# Editing a nanobody against a CRM domain-containing protein

The target is a CRM domain-containing protein from Pseudomonadota.

Target sequence: MYTQSGSERHALRSRAHGLKPVVIIGTKGLTPEVVKAIDEALAHHQLIKVKLPPAAEREEDLIEQIADQLKAETVQTVGRIAVLYRPKPEENKR

Starting nanobody, numbered sequentially along its chain: QVQLQESGGGLVQAGGSLRLSCAASGSDGPFFLMGWYRQAPGKQREFVAISLGRLTNYAGSVKGRFTISRDNAKNTVYLQMNSLEPEDTAVYYCNVYHNRTLYWGQGTQVTVSA

This is the structural model for those sequences.
């Protein structure tokens, strides 16, 4: 779930510019291990880059489907790099 | 706690078919990620198939012969295995991903004779 409007989305893109991918989805594509790795990276970093397989080897909405299942938002996708965001839960944990 | 129970394994001749089932319980679900792995004697456990929402993926060695499907009302995943080969002989494990944990079943033996 995205919590802020277009100005926060723009700020997330700026923060992401200098990041390197922390998860690479390889030629084997979608596996449970890949999903777990993305989920853990989101929990730890909140804003991450994921490197995708070449477009000919994947469904066009692969990363959007993964993000939806993990309750994360796809901030942008440029070429083979997707930027995902999931903020830490705050108020219900205090 | 998620509990998984596989069924449907057995002995079949090459060219035959089997359908595996795996029912998930112990949580209200839904279980959006369910899948199958297998382990032959002396080999590492290897990926077979995954279902995530409307997406599916298969290991190259089974693509075109195996089909994963699911019944969300029953929290059950299936693996239809056609055109079985002796190299498909293995213990087949189902898995689910839930609350950042991969859960595994006990396995069901599939043996394909020449």
């Amino acid at each position: 779930m995205y919590t802020q409007s277009g100005s926060e989305r723009h700020a997330l893109r700026s923060r992401a510019h200098g990041l390197k991918p922390v998860v690479i989805i390889g030629t084997k594509g979608l596996t449970p291990e890949v999903v777990k790795a993305i989920d853990e990276a989101l929990a730890h970093h909140q804003l991450i880059k994921v490197k995708l397989p070449p477009a000919a080897e994947r469904e066009e909405d692969l990363i959007e489907q993964i993000a939806d299942q993990l309750k994360a938002e796809t901030v942008q996708t440029v070429g083979r790099i997707a930027v995902l965001y999931r903020p830490k839960p705050e108020e219900n944990k205090r | 706690q998620v509990q998984l129970q596989e069924s449907g394994g057995g002995l079949v001749q090459a060219g035959g078919s089997l359908r595996l089932s795996c029912a998930a319980s112990g949580s209200d679900g839904p279980f959006f990620l369910m899948g199958w792995y297998r382990q032959a004697p002396g080999k590492q456990r290897e990926f077979v198939a995954i279902s995530l929402g409307r997406l599916t993926n298969y290991a190259g060695s089974v693509k075109g012969r195996f089909t994963i499907s699911r019944d969300n009302a029953k929290n059950t995943v299936y693996l239809q295995m056609n055109s079985l080969e002796p190299e498909d002989t293995a213990v087949y494990y189902c898995n689910v991903y839930h609350n950042r944990t991969l859960y595994w079943g006990q396995g069901t033996q599939v043996t394909v004779s020449a």

All structures and binding effects described here come from computation rather than experiment.

## L55Q

What happens when the binder's Leu55, in CDR2, becomes a polar glutamine?

Prediction: The variant scores below the starting design, which remains the running best. Leu55 rests against target Leu30 and Gln65. Glutamine leaves Leu30, reaches target Glu59 and Leu62, and hydrogen-bonds to Asp61, while binder Arg54 also engages Gln65. With these gains, the contacts do not readily explain the decline.

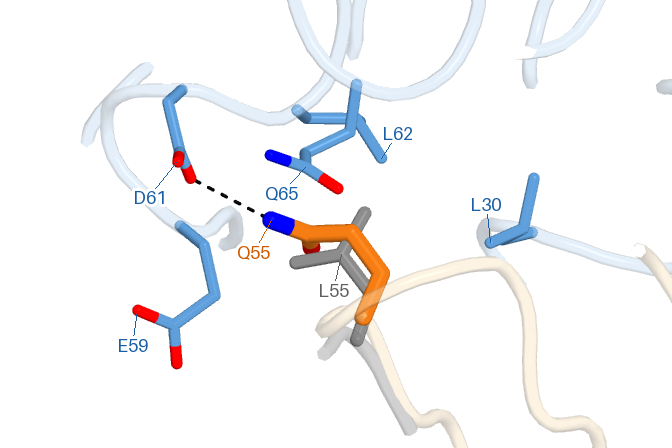
L55Q, with the old side chain in gray, the new one in orange, and target Leu30, Glu59, Asp61, Leu62 and Gln65 in blue. The close-ups each come from a single predicted structure, whose polar contacts are dashed; the text goes by what most predictions agree on, which may be fewer bonds.

## L52S

Can a small serine stand in for the binder's Leu52, also in CDR2?

Prediction: Predicted affinity decreases sharply, and the edit is dropped. Leu52 lies against target Leu30, Ile66 and Gln69, whereas the serine variant cannot be placed reliably on the target. This largely nonpolar patch probably needs more hydrophobic surface than serine offers.

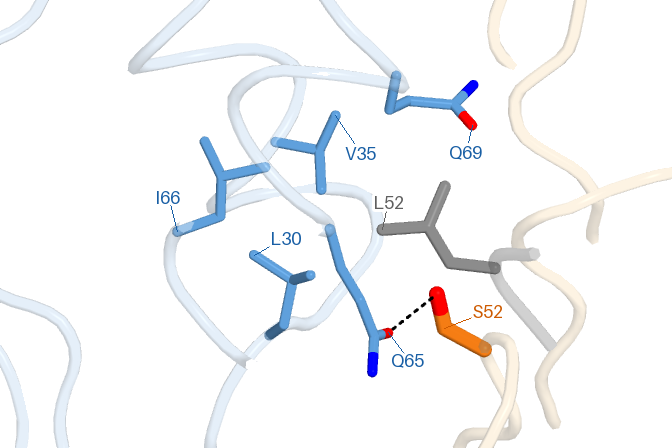
L52S beside target Leu30, Val35, Gln65, Ile66 and Gln69.

## L52N

How does asparagine, closer to leucine in size, fare at binder position 52?

Prediction: This variant also scores far below the running best, so Leu52 stays. Leucine's fit against target Leu30, Ile66 and Gln69 again gives way to an uncertain binding mode. Size alone seems insufficient, suggesting that nonpolar character matters here.

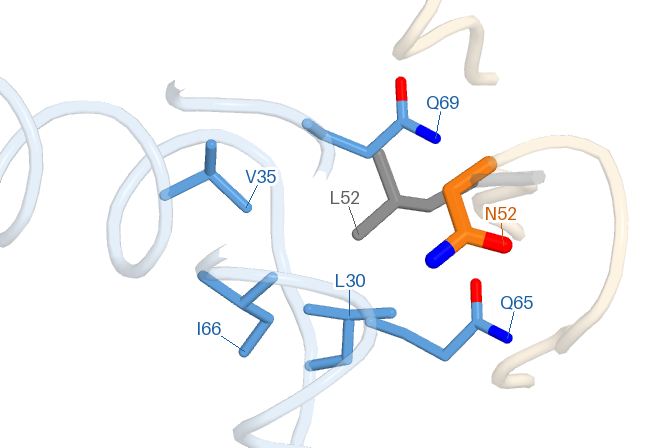
L52N laid onto the earlier design's pose, with target Leu30, Val35, Gln65, Ile66 and Gln69.

## L55P

What does proline do in place of the binder's Leu55?

Prediction: Predicted affinity is lower, and leucine is retained. Proline still touches target Gln65 but no longer reaches Leu30. Its ring also restricts the backbone, which may not suit this part of CDR2.

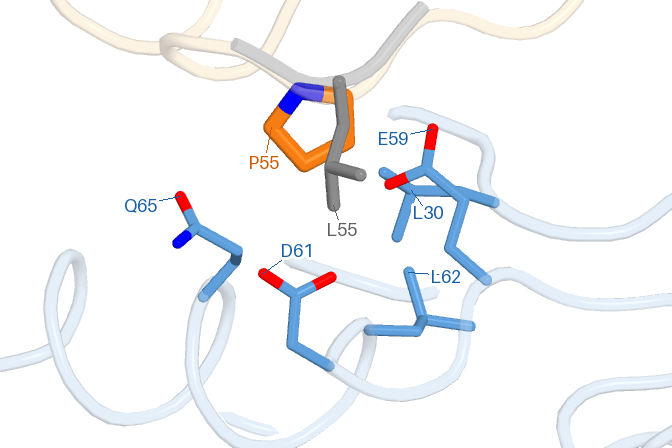
L55P near target Leu30, Glu59, Asp61, Leu62 and Gln65.

## T101I

Does it matter if the binder's Thr101, in CDR3, becomes isoleucine?

Prediction: Predicted affinity is about the same, and the edit is not kept. Neither residue makes lasting contact with the target, so the added hydrophobic surface presumably has nothing to cover.

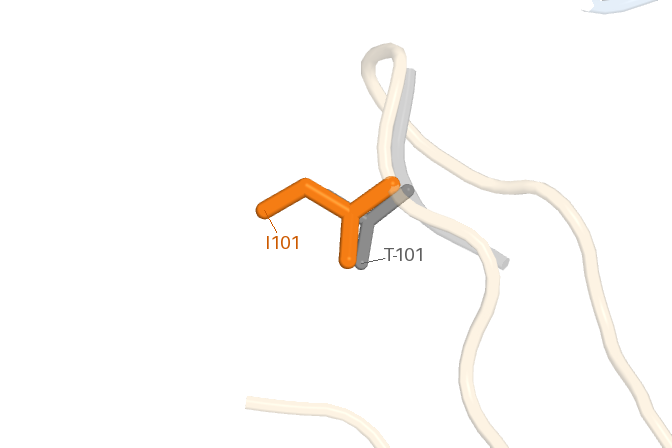
T101I, with no target residue close enough to be drawn.

## R100Y

What follows from replacing the binder's neighboring Arg100 with tyrosine?

Prediction: Predicted affinity increases, making this variant the running best. Arg100 contributes only a backbone hydrogen bond to target Lys36. Tyrosine preserves it, lies against target Asp39, Glu40 and Ala43, and hydrogen-bonds to Arg86. Elsewhere, binder Arg54 gains contact with target Gln65. Although the acidic residues might seem to invite arginine, this helix face appears to prefer a broad ring that can cover it.

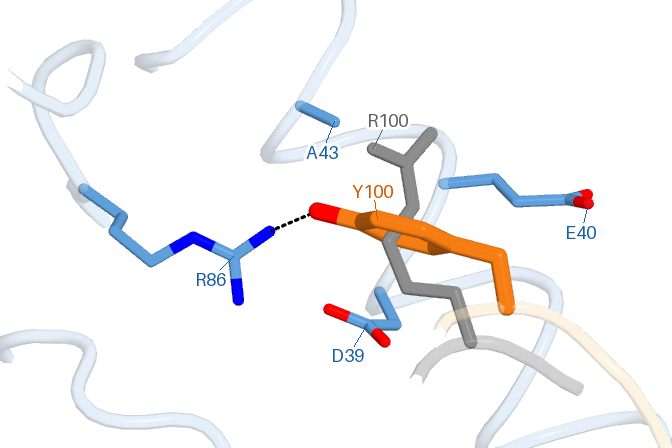
R100Y with target Asp39, Glu40, Ala43 and Arg86.

## I50D

How does the binder respond when Ile50, in CDR2, becomes a negatively charged aspartate?

Prediction: Predicted affinity is far lower, and the edit is discarded. Ile50 sits against target Leu30, Thr31 and Pro32. With aspartate, the binder adopts a different pose, in which Asp50 forms a salt bridge with target Arg15. Burying a charge against the original patch is probably too costly, and the new ion pair does not compensate.

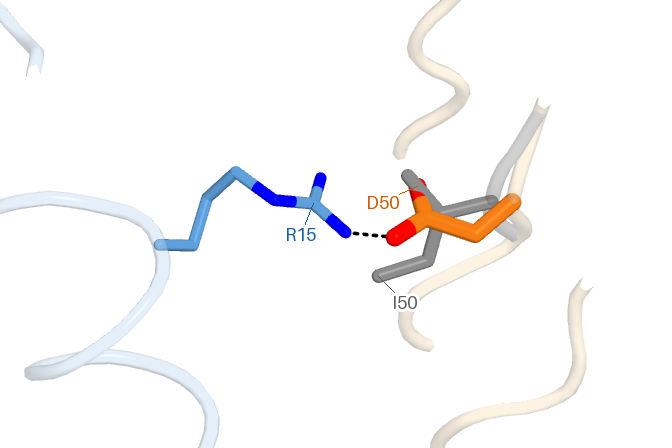
I50D and target Arg15, with the old binder laid onto the new pose.

## N57H

What if histidine replaces the binder's Asn57 in CDR2?

Prediction: The variant scores below the running best, which keeps Asn57. Asparagine hydrogen-bonds to the target backbone at Lys28 and Leu30 and also leans on Leu30. Histidine keeps the Lys28 bond and touches Gly29, but loses Leu30. Binder Arg54 also leaves target Gln65, while binder Leu102 gains target Glu33. The compact amide probably matches this loop's backbone better than a ring does.

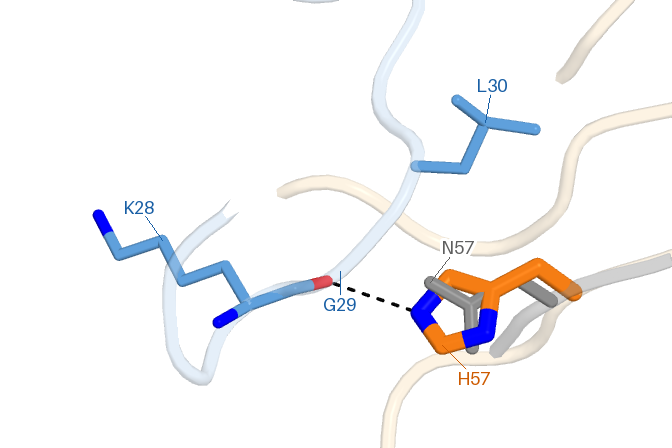
N57H alongside target Lys28, Gly29 and Leu30.

## N95Y

What is the effect of tyrosine in place of the binder's Asn95, at the start of CDR3?

Prediction: Predicted affinity is higher, and N95Y joins R100Y in the running best. Asparagine only grazes target Pro32, whereas tyrosine settles against it. Aromatic rings often pair well with proline, and this fuller contact likely accounts for the gain.

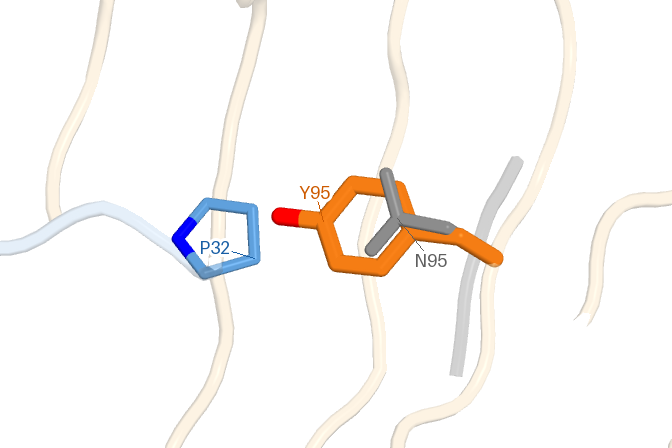
N95Y next to target Pro32.

## L33N and Y95G

What happens when the binder's Leu33, in CDR1, becomes asparagine and Tyr95 becomes glycine?

Prediction: Predicted affinity decreases, and neither edit is kept. Leu33 covers target Pro32 and Val35, but asparagine merely brushes Val35, and glycine gives up tyrosine's hold on Pro32. Binder Tyr97 and Leu102 pick up target Val35 and Glu33, respectively. Thinner coverage of Pro32 is a plausible cause, though the effects of the two edits cannot be separated.

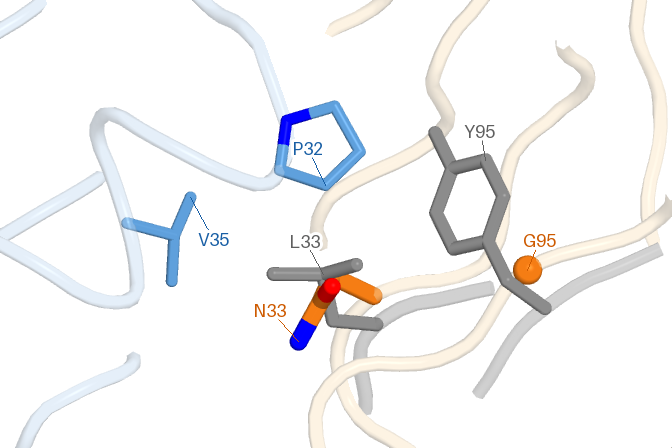
L33N and Y95G with target Pro32 and Val35.

## L55P in a new background

How does proline at binder position 55 fare now that Tyr95 and Tyr100 are present?

Prediction: The variant scores far below the running best and is set aside. Leu55 here contacts target Leu30, Glu59 and Gln65, and proline retains only Gln65. Backbone restriction may again contribute, but the contacts do not establish why the penalty is larger this time.

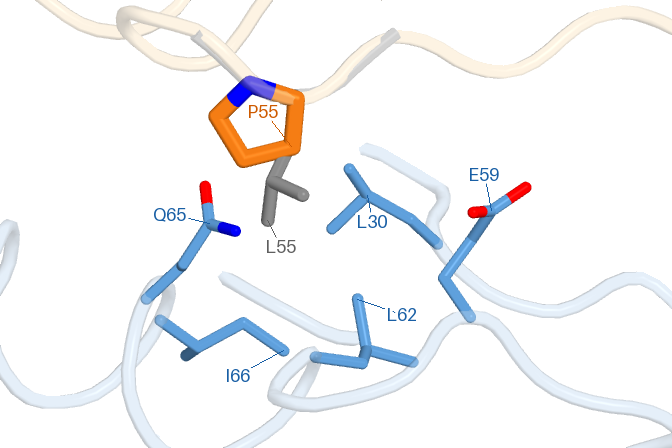
L55P amid target Leu30, Glu59, Leu62, Gln65 and Ile66.

## I50T and Y95F

What comes of changing the binder's Ile50 to threonine and Tyr95 to phenylalanine together?

Prediction: Predicted affinity is lower, so the running best stands. Threonine trades isoleucine's fit against target Leu30, Thr31 and Pro32 for a hydrogen bond to the Leu30 backbone. Phe95 still meets Pro32, and binder Leu52 and Asn57 gain target Val35 and Gly29, respectively. Lost nonpolar contact at position 50 is a possible cause, but neither edit is tested alone.

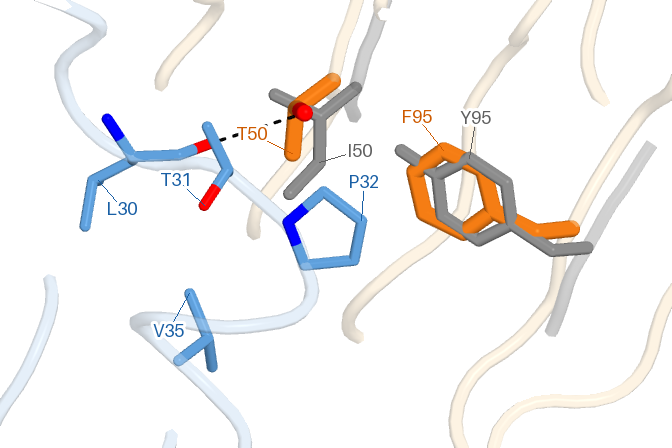
I50T and Y95F with target Leu30, Thr31, Pro32 and Val35.

## L33G and N57P

What if the binder's Leu33 becomes glycine while Asn57 becomes proline?

Prediction: Predicted affinity decreases greatly, and both edits are dropped. No dependable arrangement of the complex emerges. Glycine removes the side chain that meets target Pro32 and Val35, and proline lacks the amide that bonds to the Lys28 and Leu30 backbone. Either loss, or altered loop shapes, could be responsible.

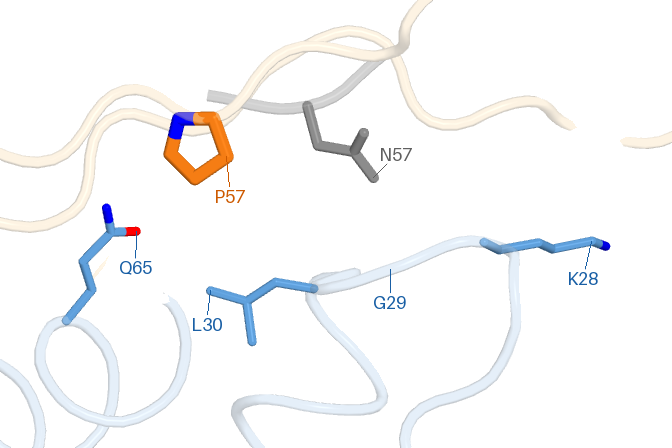
N57P with target Lys28, Gly29, Leu30 and Gln65.

## Y95L

Can leucine do the job of the binder's Tyr95?

Prediction: The variant scores about level with the running best, which keeps tyrosine. Leucine also rests on target Pro32, while binder Tyr37 gains packing against target Glu33 and binder Leu102 loses Pro32. Position 95 therefore seems to need nonpolar bulk, which does not have to be aromatic.

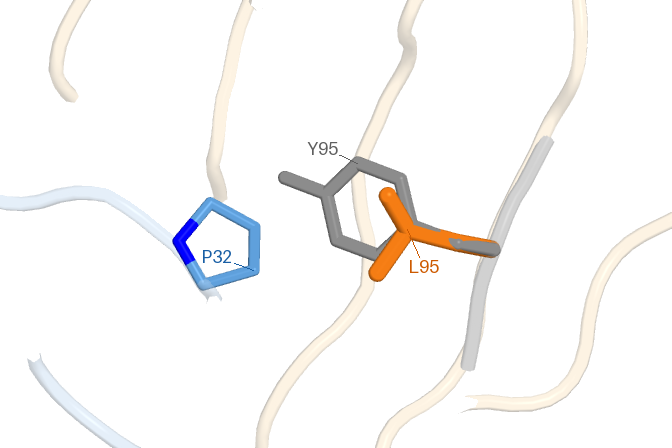
Y95L beside target Pro32.

## Y97P

How does proline serve in place of the binder's Tyr97, in CDR3?

Prediction: Predicted affinity is much lower, and Tyr97 stays. Tyrosine lies along target Lys36 and Asp39 and hydrogen-bonds to Asp39, whereas the proline variant has no well-defined placement. Proline probably both removes these interactions and distorts CDR3.

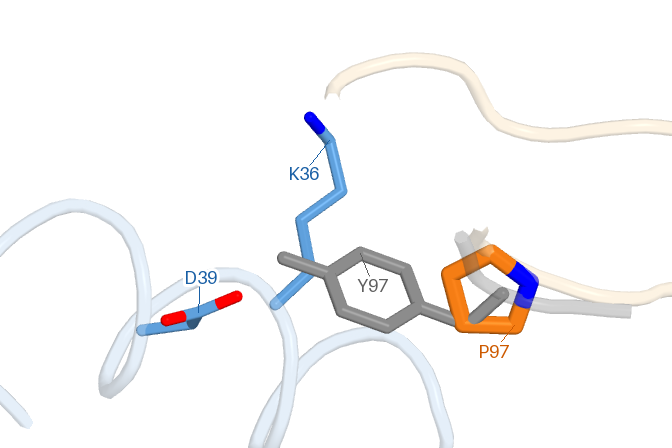
Y97P laid onto the earlier design's pose, with target Lys36 and Asp39.

## L55T

What does threonine do in place of the binder's Leu55?

Prediction: Predicted affinity is essentially unchanged, and leucine remains. Threonine exchanges packing against target Leu30, Glu59 and Gln65 for a hydrogen bond to Gln65, apparently an even trade. Losing Leu30 is thus unlikely to be the whole explanation for the glutamine and proline results.

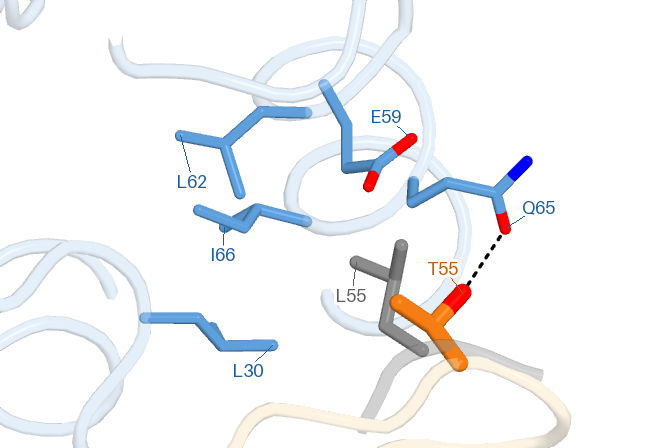
L55T near target Leu30, Glu59, Leu62, Gln65 and Ile66.

## I50L and L52F

What happens when the binder's Ile50 becomes leucine and Leu52 becomes phenylalanine?

Prediction: The variant scores above the running best and replaces it. Leu50 keeps the contacts with target Leu30, Thr31 and Pro32. Phe52 retains target Leu30, Ile66 and Gln69 and extends to Val35 and Gln65. Binder Arg54 gains a backbone hydrogen bond to Gln65, while binder Leu55 and Asn57 stop packing against Leu30. The larger ring may fill the space between the target's helices more completely, but the credit belongs to the pair.

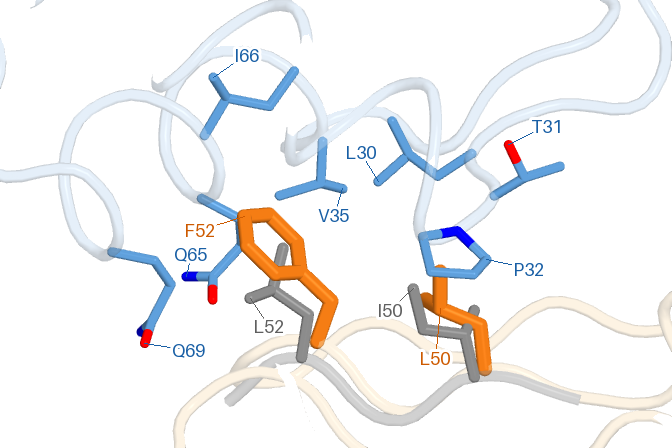
I50L and L52F with target Leu30, Thr31, Pro32, Val35, Gln65, Ile66 and Gln69.

## Y100F

Does the binder's Tyr100 need its hydroxyl, which phenylalanine lacks?

Prediction: Predicted affinity holds about steady, and Tyr100 is retained. Phenylalanine loses the hydrogen bond to target Arg86 but keeps the backbone bond to Lys36 and the contacts with Asp39, Glu40 and Ala43. The ring therefore appears to supply most of the benefit.

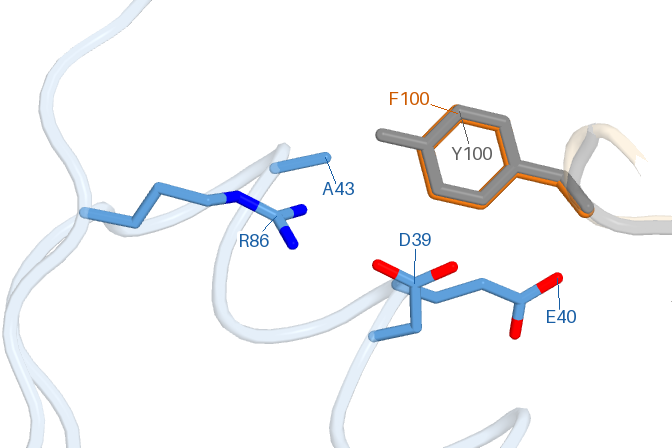
Y100F with target Asp39, Glu40, Ala43 and Arg86.

## The final design

The overall best carries I50L, L52F, N95Y and R100Y. Its predicted affinity is far higher than that of the starting design, and its interface is modelled with confidence.

Final sequence: QVQLQESGGGLVQAGGSLRLSCAASGSDGPFFLMGWYRQAPGKQREFVALSFGRLTNYAGSVKGRFTISRDNAKNTVYLQMNSLEPEDTAVYYCYVYHNYTLYWGQGTQVTVSA

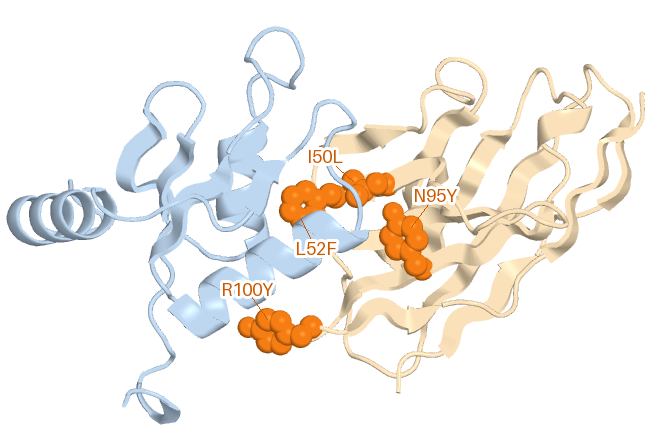
The whole final complex, with the target in pale blue, the binder in pale orange and the side chains that differ from the start as orange spheres.

## What this target wants from a binder

The predictions favor nonpolar coverage of target Leu30, Pro32, Val35 and Ile66. Binder positions 50 and 52 do best as leucine and phenylalanine together, and position 95 suits tyrosine or leucine. Binder Leu33, Tyr37, Phe47 and Leu102 also surround target Pro32, though none is tested alone.

Along the target helix from Lys36 to Ala43, the favored binder residues are tyrosine at 97 and tyrosine or phenylalanine at 100. Binder Asn57 is preferred for bonding to the target's loop backbone, and position 55 accepts leucine or threonine. In the final model, binder Arg54 forms salt bridges with target Asp61 and Glu64, but their value is untested.

The predictions argue against small polar residues at binder position 52, aspartate at 50, glutamine at 55, histidine at 57, and proline at 55 or 97. Added hydrophobicity at 101, which does not engage the target, brings no predicted gain. Overall, they favor fuller side-chain packing that leaves the existing backbone hydrogen bonds intact.